# Nanobody variants against a Chloroflexota response regulatory domain

The target is a response regulatory domain-containing protein from Chloroflexota.

Target sequence: MEIVIVSPESRRRDNLISMLESIVPPSSIKMVELCGDVEKLANPANPAIVFIDYREPEKCIDKDISSLIMNHAIHYIVLLVSRNGPSAHFTHYSSCELIYDEISIEMLKHLLRNVQLKSN

Starting nanobody, numbered sequentially rather than by an antibody scheme: QVQLQESGGGLVQAGGSLRLSCAASGSTSSIDVMGWYRQAPGKEREQVAGILRSGLTRYADSVKGRFTISRDNDTVYLQMNSLKPEDTAVYYCAAKAPVPGNPYARENYWGQGTQVTVSS

Predicted complex (target, then binder):
Amino acid sequence: MEIVIVSPESRRRDNLISMLESIVPPSSIKMVELCGDVEKLANPANPAIVFIDYREPEKCIDKDISSLIMNHAIHYIVLLVSRNGPSAHFTHYSSCELIYDEISIEMLKHLLRNVQLKSN
Amino acid sequence: QVQLQESGGGLVQAGGSLRLSCAASGSTSSIDVMGWYRQAPGKEREQVAGILRSGLTRYADSVKGRFTISRDNDTVYLQMNSLKPEDTAVYYCAAKAPVPGNPYARENYWGQGTQVTVSS
């Protein structure tokens, strides 16, 4: 299982990486700036959980997120969203979760524990 | 558990058409996504087309306008028109479904693959 972060360089990205490194091996964490680059890292034999900084939507448009939802190598998507941003229609997909507030280490531990229980 | 049965592969001349079928059985009501992947010799497996339960579809750029995915209950079809030698590959039916009792986990199910060969 790999973790892919879609975000430009930022303090928010660095904080997320730091929290993740306390839970999983750093070698399982990958970073890209564009949703289109996620497909280069994930394949069905090495599935991924994707964290997307959706507060800058020109980097990942809605079509890109729909494509990731349809990708069999992508098991779960966490959208980090602004309360004023365009996000509501993704609540219809069971493999996609929206986080409006800062994500906590306890939320990450809960999410990652449950997903890692069933890899085969 | 989901079982996938593919049919419709074969040999065809360039410019010709084939229709692939994939029948799903078992716990099919839980399937989020169905679709087709292909793998040519010496290349990585790639997504060709996907379809959500809602009917939303996606296609790889290399097949847009030539291939059509459709769904009738638990059977998914791939109509392949204007076939090119570059379309030669093993085509795999795929399904992605949630793991029972774990809303954050997904399981991928695969067919055995069907060979499509396009001669020039």

All structures here are predictions, and every binding outcome is inferred from them without any measurement.

## 1. p.Asp32Ser

The change p.Asp32Ser in CDR1 ranks lower than the starting design, which remains the incumbent. Asp32 only grazes the target's Ser94, and the serine variant cannot be placed reliably on the target. The shorter side chain may fall out of reach, though so faint a contact explains little.

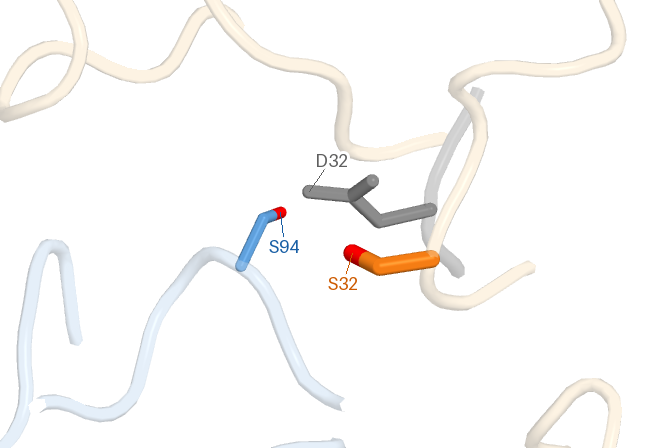
Close-up of p.Asp32Ser beside target Ser94, with the old side chain gray, the new one orange and the target blue. Throughout, dashed lines are the polar contacts of just the one model drawn; the discussion ignores those that don't recur across predictions.

## 2. p.Ala95Asn

With p.Ala95Asn at the base of CDR3, the modelled interface deteriorates, and the change is dropped. Ala95 lightly brushes the target's His72. The variant's binding mode is uncertain, but a larger, polar side chain may be hard to accommodate here.

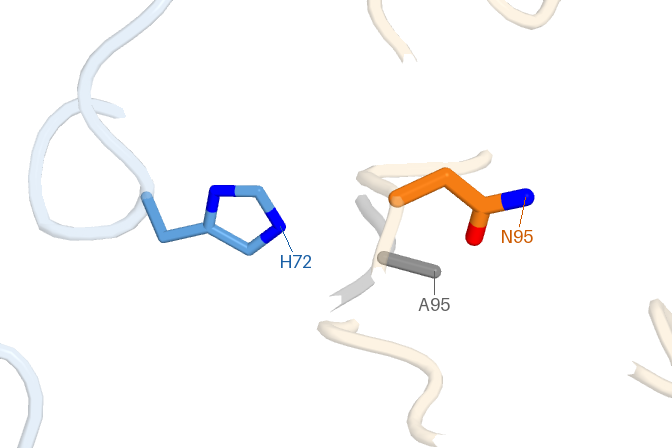
Close-up of p.Ala95Asn with target His72.

## 3. p.Tyr104Asp

In CDR3, p.Tyr104Asp is predicted to be severely damaging and is discarded. Tyr104 rests against the target's strand residue Tyr76 and helix residues His110 and Val115. Aspartate gives no dependable placement, plausibly because it removes a broad ring and brings a charge to a partly nonpolar patch.

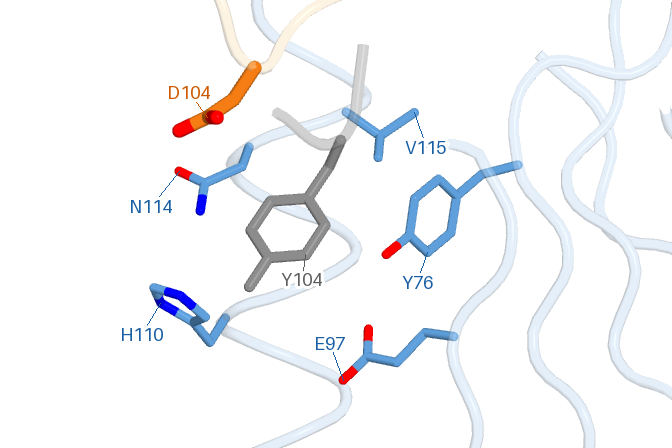
The p.Tyr104Asp variant laid onto the incumbent's pose, with target Tyr76, Glu97, His110, Asn114 and Val115.

## 4. p.Tyr104Trp

The p.Tyr104Trp variant is expected to be a weaker binder, so tyrosine stays. Tryptophan is also aromatic, yet the packing against target Tyr76, His110 and Val115 gives way to an unresolved complex. Its bulkier double ring may fit this patch poorly.

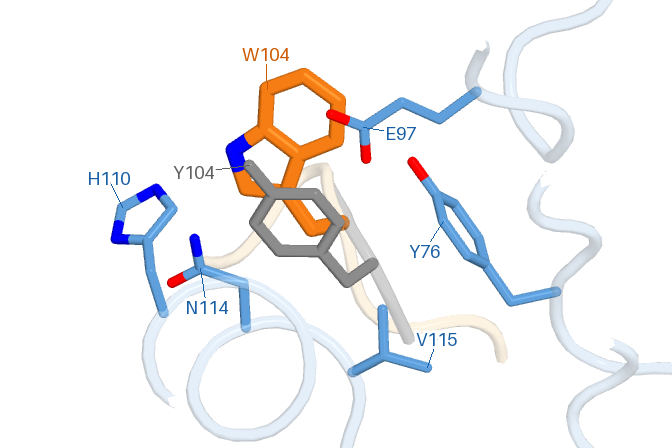
Close-up of p.Tyr104Trp with target Tyr76, Glu97, His110, Asn114 and Val115.

## 5. p.Gly50Ile, p.Lys96Ile, p.Glu107Gln and p.Asn108Tyr

Combining p.Gly50Ile in CDR2 with p.Lys96Ile, p.Glu107Gln and p.Asn108Tyr in CDR3 ranks far lower, and none is kept. In the incumbent, Lys96 hydrogen-bonds to the target backbone at Ile69, Asn71 and Ile74, and Asn108 does so at His72. Gly50 and Glu107 merely skim target Met70 and Asn120, respectively.

The variant has no trustworthy docking. A lysine amine suits the backbone carbonyls exposed where a helix ends, and isoleucine cannot replace it as a donor. That is a plausible cause, but no change is tested alone.

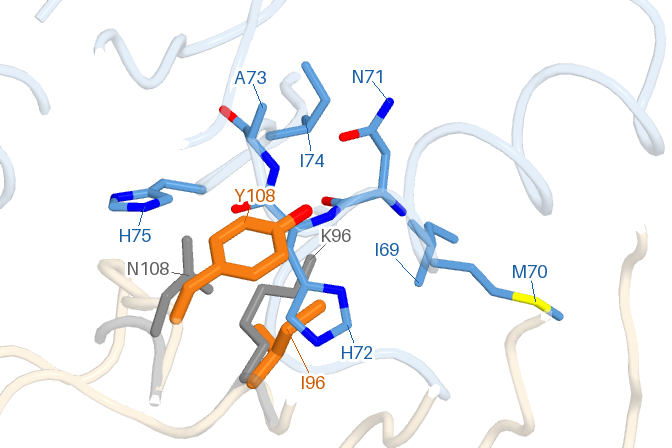
The p.Lys96Ile and p.Asn108Tyr changes laid onto the incumbent's pose, with target residues Ile69 through His75.

## 6. p.Tyr104His

The modelled interface deteriorates with p.Tyr104His, leaving the incumbent in place. No clear arrangement succeeds tyrosine's contacts with target Tyr76, His110 and Val115. Histidine is smaller and more polar, and since the larger tryptophan also loses ground, the patch seems to select for a particular size and shape.

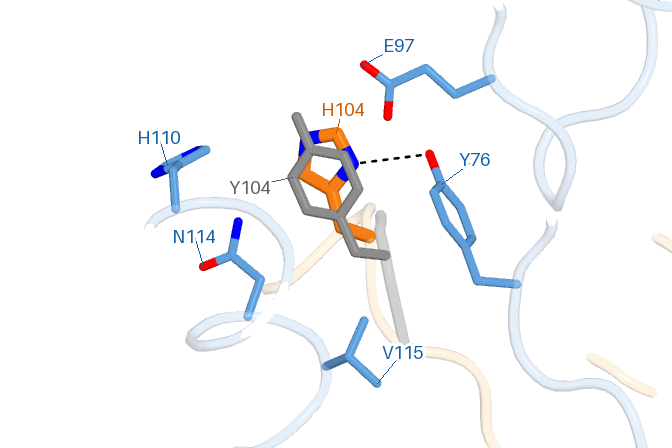
Close-up of p.Tyr104His with target Tyr76, Glu97, His110, Asn114 and Val115.

## 7. p.Ala95Val, p.Tyr104Gly, p.Arg106Lys and p.Asn108Thr

Together, the CDR3 changes p.Ala95Val, p.Tyr104Gly, p.Arg106Lys and p.Asn108Thr are predicted to be damaging and are set aside. The incumbent's Arg106 lies along target His75 and Ser95 and hydrogen-bonds to both the backbone and side chain of Ser94. Lysine keeps the charge but lacks the flat guanidinium group. The variant also removes the Tyr104 ring and alters Ala95 and Asn108 beside target His72, so its uncertain placement has several possible sources.

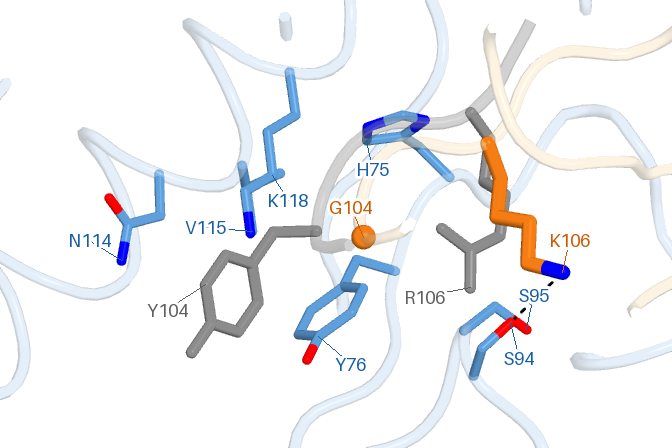
Close-up of p.Arg106Lys and p.Tyr104Gly with target His75, Tyr76, Ser94, Ser95, Asn114, Val115 and Lys118.

## 8. p.Arg106Tyr

On its own, p.Arg106Tyr ranks lower and is not adopted. The prediction no longer settles on a binding mode. Tyrosine could offer target His75 a flat surface, but probably cannot reproduce arginine's flexible reach and hydrogen bonding to Ser94.

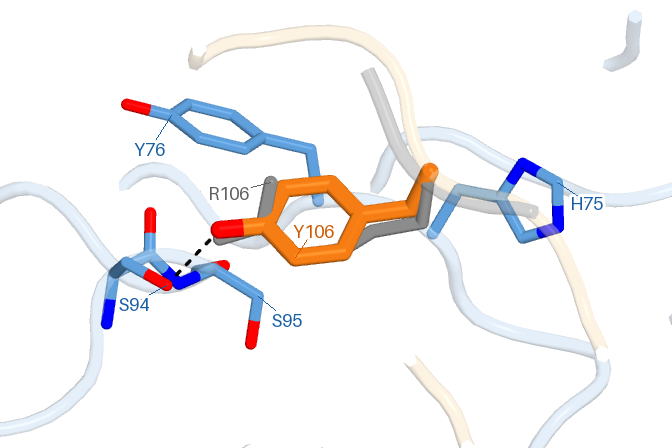
Close-up of p.Arg106Tyr with target His75, Tyr76, Ser94 and Ser95.

## 9. p.Leu56Gln

In CDR2, p.Leu56Gln is predicted to be tolerated, with no clear gain, so the incumbent stands. Glutamine leans on target Met70 as leucine does, suggesting that this contact does not require a fully nonpolar side chain. Elsewhere, binder Tyr37 picks up target Pro44, and binder Lys64 no longer sits near the like-charged target Lys63.

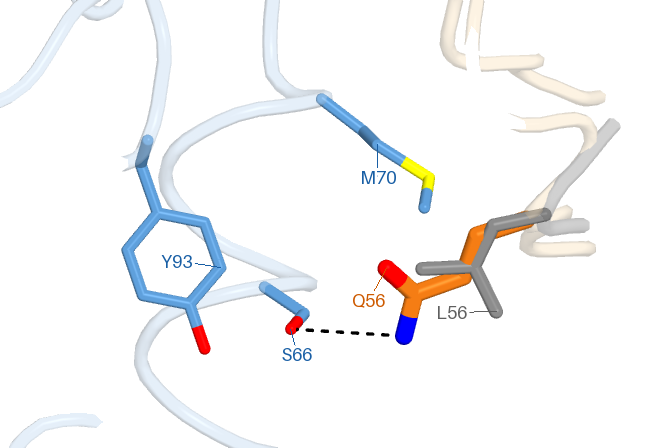
Close-up of p.Leu56Gln with target Ser66, Met70 and Tyr93.

## 10. p.Leu56Ile, p.Tyr104Asn, p.Arg106Gln and p.Asn108Asp

A weaker binder is expected from p.Leu56Ile, p.Tyr104Asn, p.Arg106Gln and p.Asn108Asp together, and the set is discarded. The complex is poorly defined. Position 56 stays nonpolar, but the Tyr104 ring and Arg106 guanidinium are gone, and Asp108 lacks the amide that could donate a hydrogen bond to the target's His72 backbone. Their separate effects are unknown.

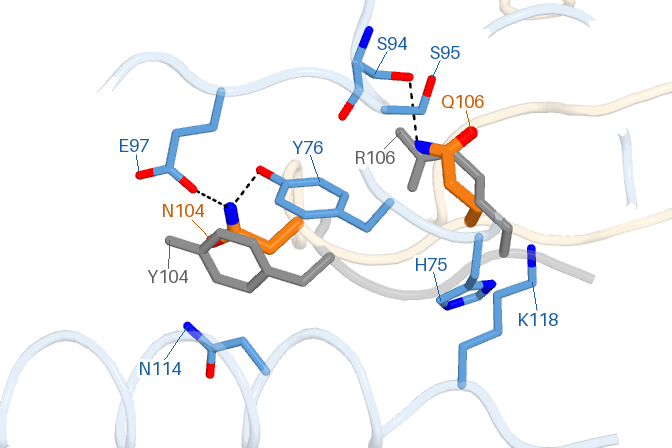
Close-up of p.Arg106Gln and p.Tyr104Asn with target His75, Tyr76, Ser94, Ser95, Glu97, Asn114 and Lys118.

## 11. p.Asp32Glu, p.Met34Val, p.Gly50Ala and p.Val99Ile

With p.Asp32Glu and p.Met34Val in CDR1, p.Gly50Ala in CDR2 and p.Val99Ile in CDR3, the modelled interface improves greatly. This variant becomes the incumbent.

Glu32, a methylene longer than aspartate, now hydrogen-bonds to target Ser94. Ala50 turns glycine's glancing contact with target Met70 into real packing. Val34 just reaches target His72, where methionine had no consistent partner, and Ile99 keeps valine's contact with target Lys118.

Elsewhere, the backbone of binder Ala94 gains a hydrogen bond to target His72 and binder Asn108 gains one to target His75, while binder Asn102 loses its packing against target Asn114. Small adjustments around intact anchors appear to tighten the fit, but the credit belongs to the set.

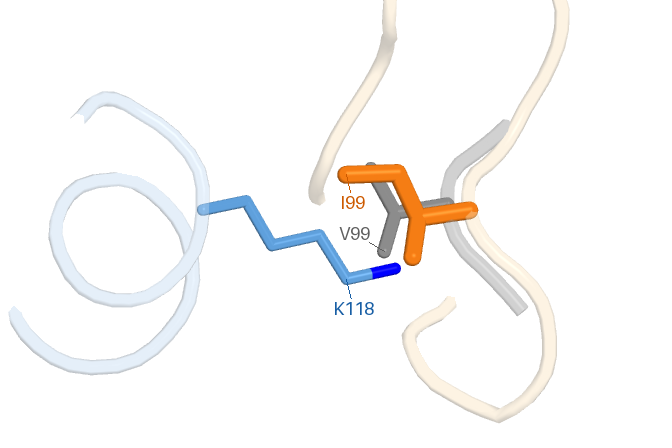
Close-up of p.Val99Ile with target Lys118.

## 12. p.Pro98Leu

The CDR3 change p.Pro98Leu is predicted to be advantageous and joins the incumbent. Neither residue makes a lasting contact with the target, so the contacts do not explain the gain. Removing proline's backbone restraint might let the loop settle more comfortably.

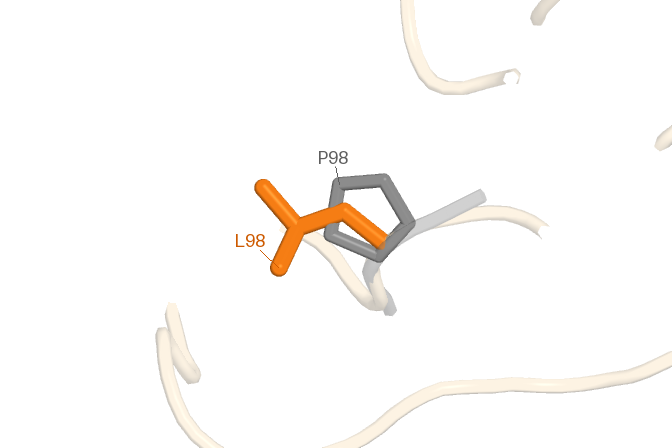
Close-up of p.Pro98Leu, with no target residue near enough to be drawn.

## 13. p.Tyr104Pro

The p.Tyr104Pro variant ranks far lower and is not carried forward. In the current incumbent, Tyr104 touches target Tyr76, His110, Leu111, Asn114 and Val115, whereas proline holds none of them. Binder Ile99 also leaves target Lys118, binder Asn102 loses its hydrogen bond to the Asn114 backbone, and the Arg106 backbone loses its bond to target His75.

New contacts from binder Glu32 and Leu98 to target Ser94, and from the Lys96 backbone to target His72, do not compensate. Losing the ring while constraining the backbone probably displaces this stretch of CDR3.

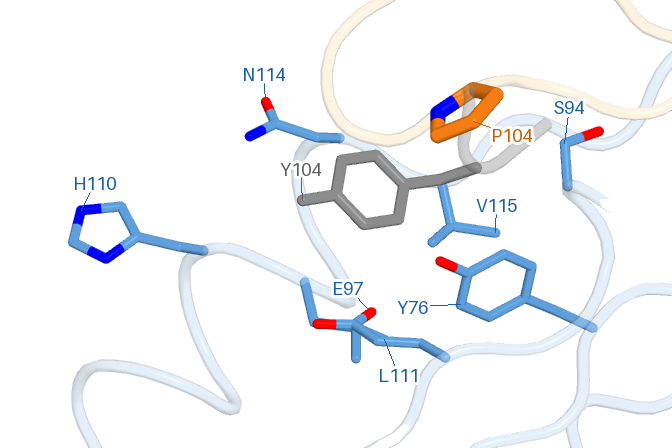
Close-up of p.Tyr104Pro with target Tyr76, Ser94, Glu97, His110, Leu111, Asn114 and Val115.

## 14. p.Val34Leu

The ranking is essentially unchanged by p.Val34Leu, and valine is retained. Both residues sit at the fringe of target His72. A hydrogen bond to that histidine passes from binder Tyr37 to binder Gln47, and binder Arg58 loses one to the target's Ser67 backbone. These shifts appear to have little net effect.

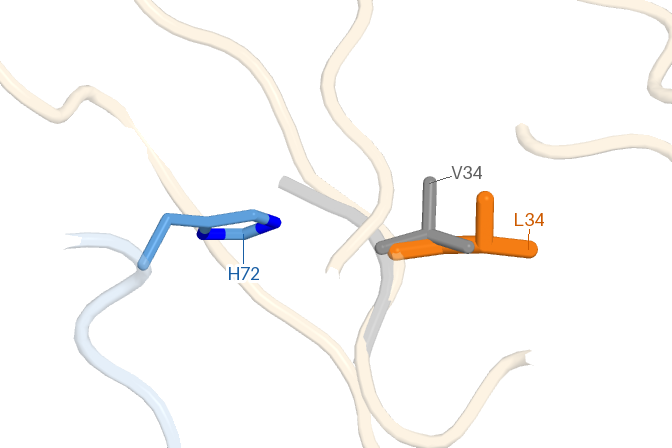
Close-up of p.Val34Leu with target His72.

## 15. p.Ile99Leu

Prediction finds p.Ile99Leu tolerated but no better, so the incumbent keeps isoleucine. Leucine maintains the contact with target Lys118 and extends to Ser119. Either isomer can presumably cover the lysine's hydrocarbon stem, and the added contact brings no evident benefit.

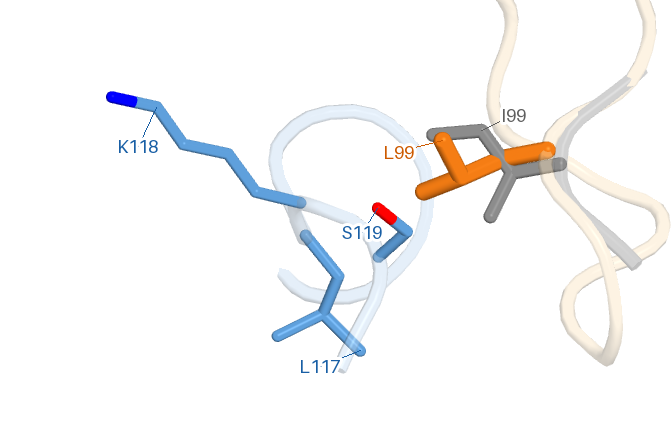
Close-up of p.Ile99Leu with target Leu117, Lys118 and Ser119.

## 16. p.Leu52Ile

In CDR2, p.Leu52Ile is expected to give a stronger binder and is adopted. Leu52 contacts target Met70 and Tyr93, while Ile52 keeps only Met70, and binder Arg58 loses its hydrogen bond to the target's Ser67 backbone. These losses do not account for the gain. Isoleucine's β-branching may suit the local backbone or fit Met70 more snugly.

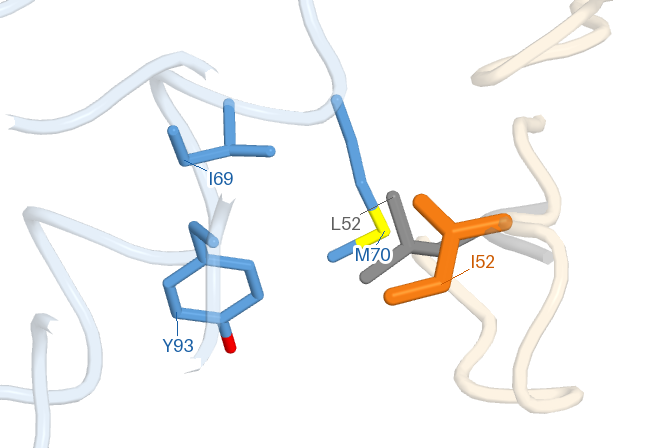
Close-up of p.Leu52Ile with target Ile69, Met70 and Tyr93.

## The final design and what the target favors

The best design carries p.Asp32Glu, p.Met34Val, p.Gly50Ala, p.Leu52Ile, p.Pro98Leu and p.Val99Ile. It ranks far higher than the start, and its interface is predicted with confidence.

Final sequence: QVQLQESGGGLVQAGGSLRLSCAASGSTSSIEVVGWYRQAPGKEREQVAAIIRSGLTRYADSVKGRFTISRDNDTVYLQMNSLKPEDTAVYYCAAKALIPGNPYARENYWGQGTQVTVSS

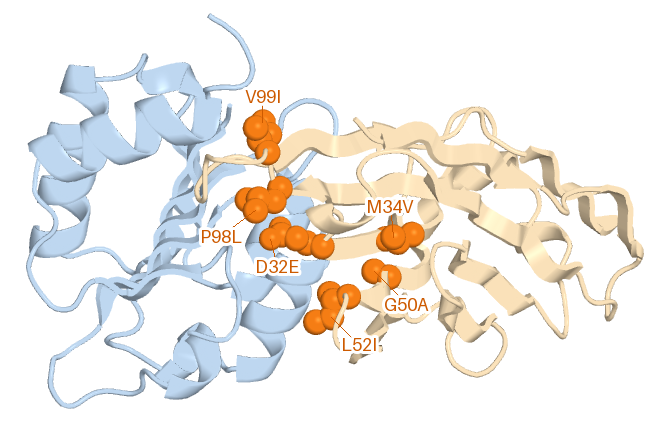
The whole final complex, with the target pale blue, the binder pale orange and the side chains that differ from the start as orange spheres.

The predictions favor keeping the binder's CDR3 anchors. Tyr104 covers the patch between target Tyr76 and the helix bearing His110 to Val115, and every variant replacing it ranks lower. Arg106 supplies a long, flat hydrogen-bond donor for the target's Ser94 loop. Lys96 and Asn108 bond to the target backbone between Ile69 and Ile74, although their importance is inferred only from contacts and combined changes.

Target Met70 favors mostly nonpolar company, provided by binder Val33, Ile52 and Leu56, with glutamine tolerated at 56. Target His72 is held by packing and hydrogen bonds from binder Val33, Tyr37, Ala94 and Asn108. At the edges, binder Glu32 reaches target Ser94, binder Arg58 forms a salt bridge with target Glu39, and isoleucine or leucine at 99 suits target Lys118.

The modelled gains come from modest changes around these anchors and from leucine in place of proline at 98. The predictions argue against serine at binder position 32, asparagine at 95, tyrosine at 106, replacing several anchors at once and, above all, aspartate or proline at 104.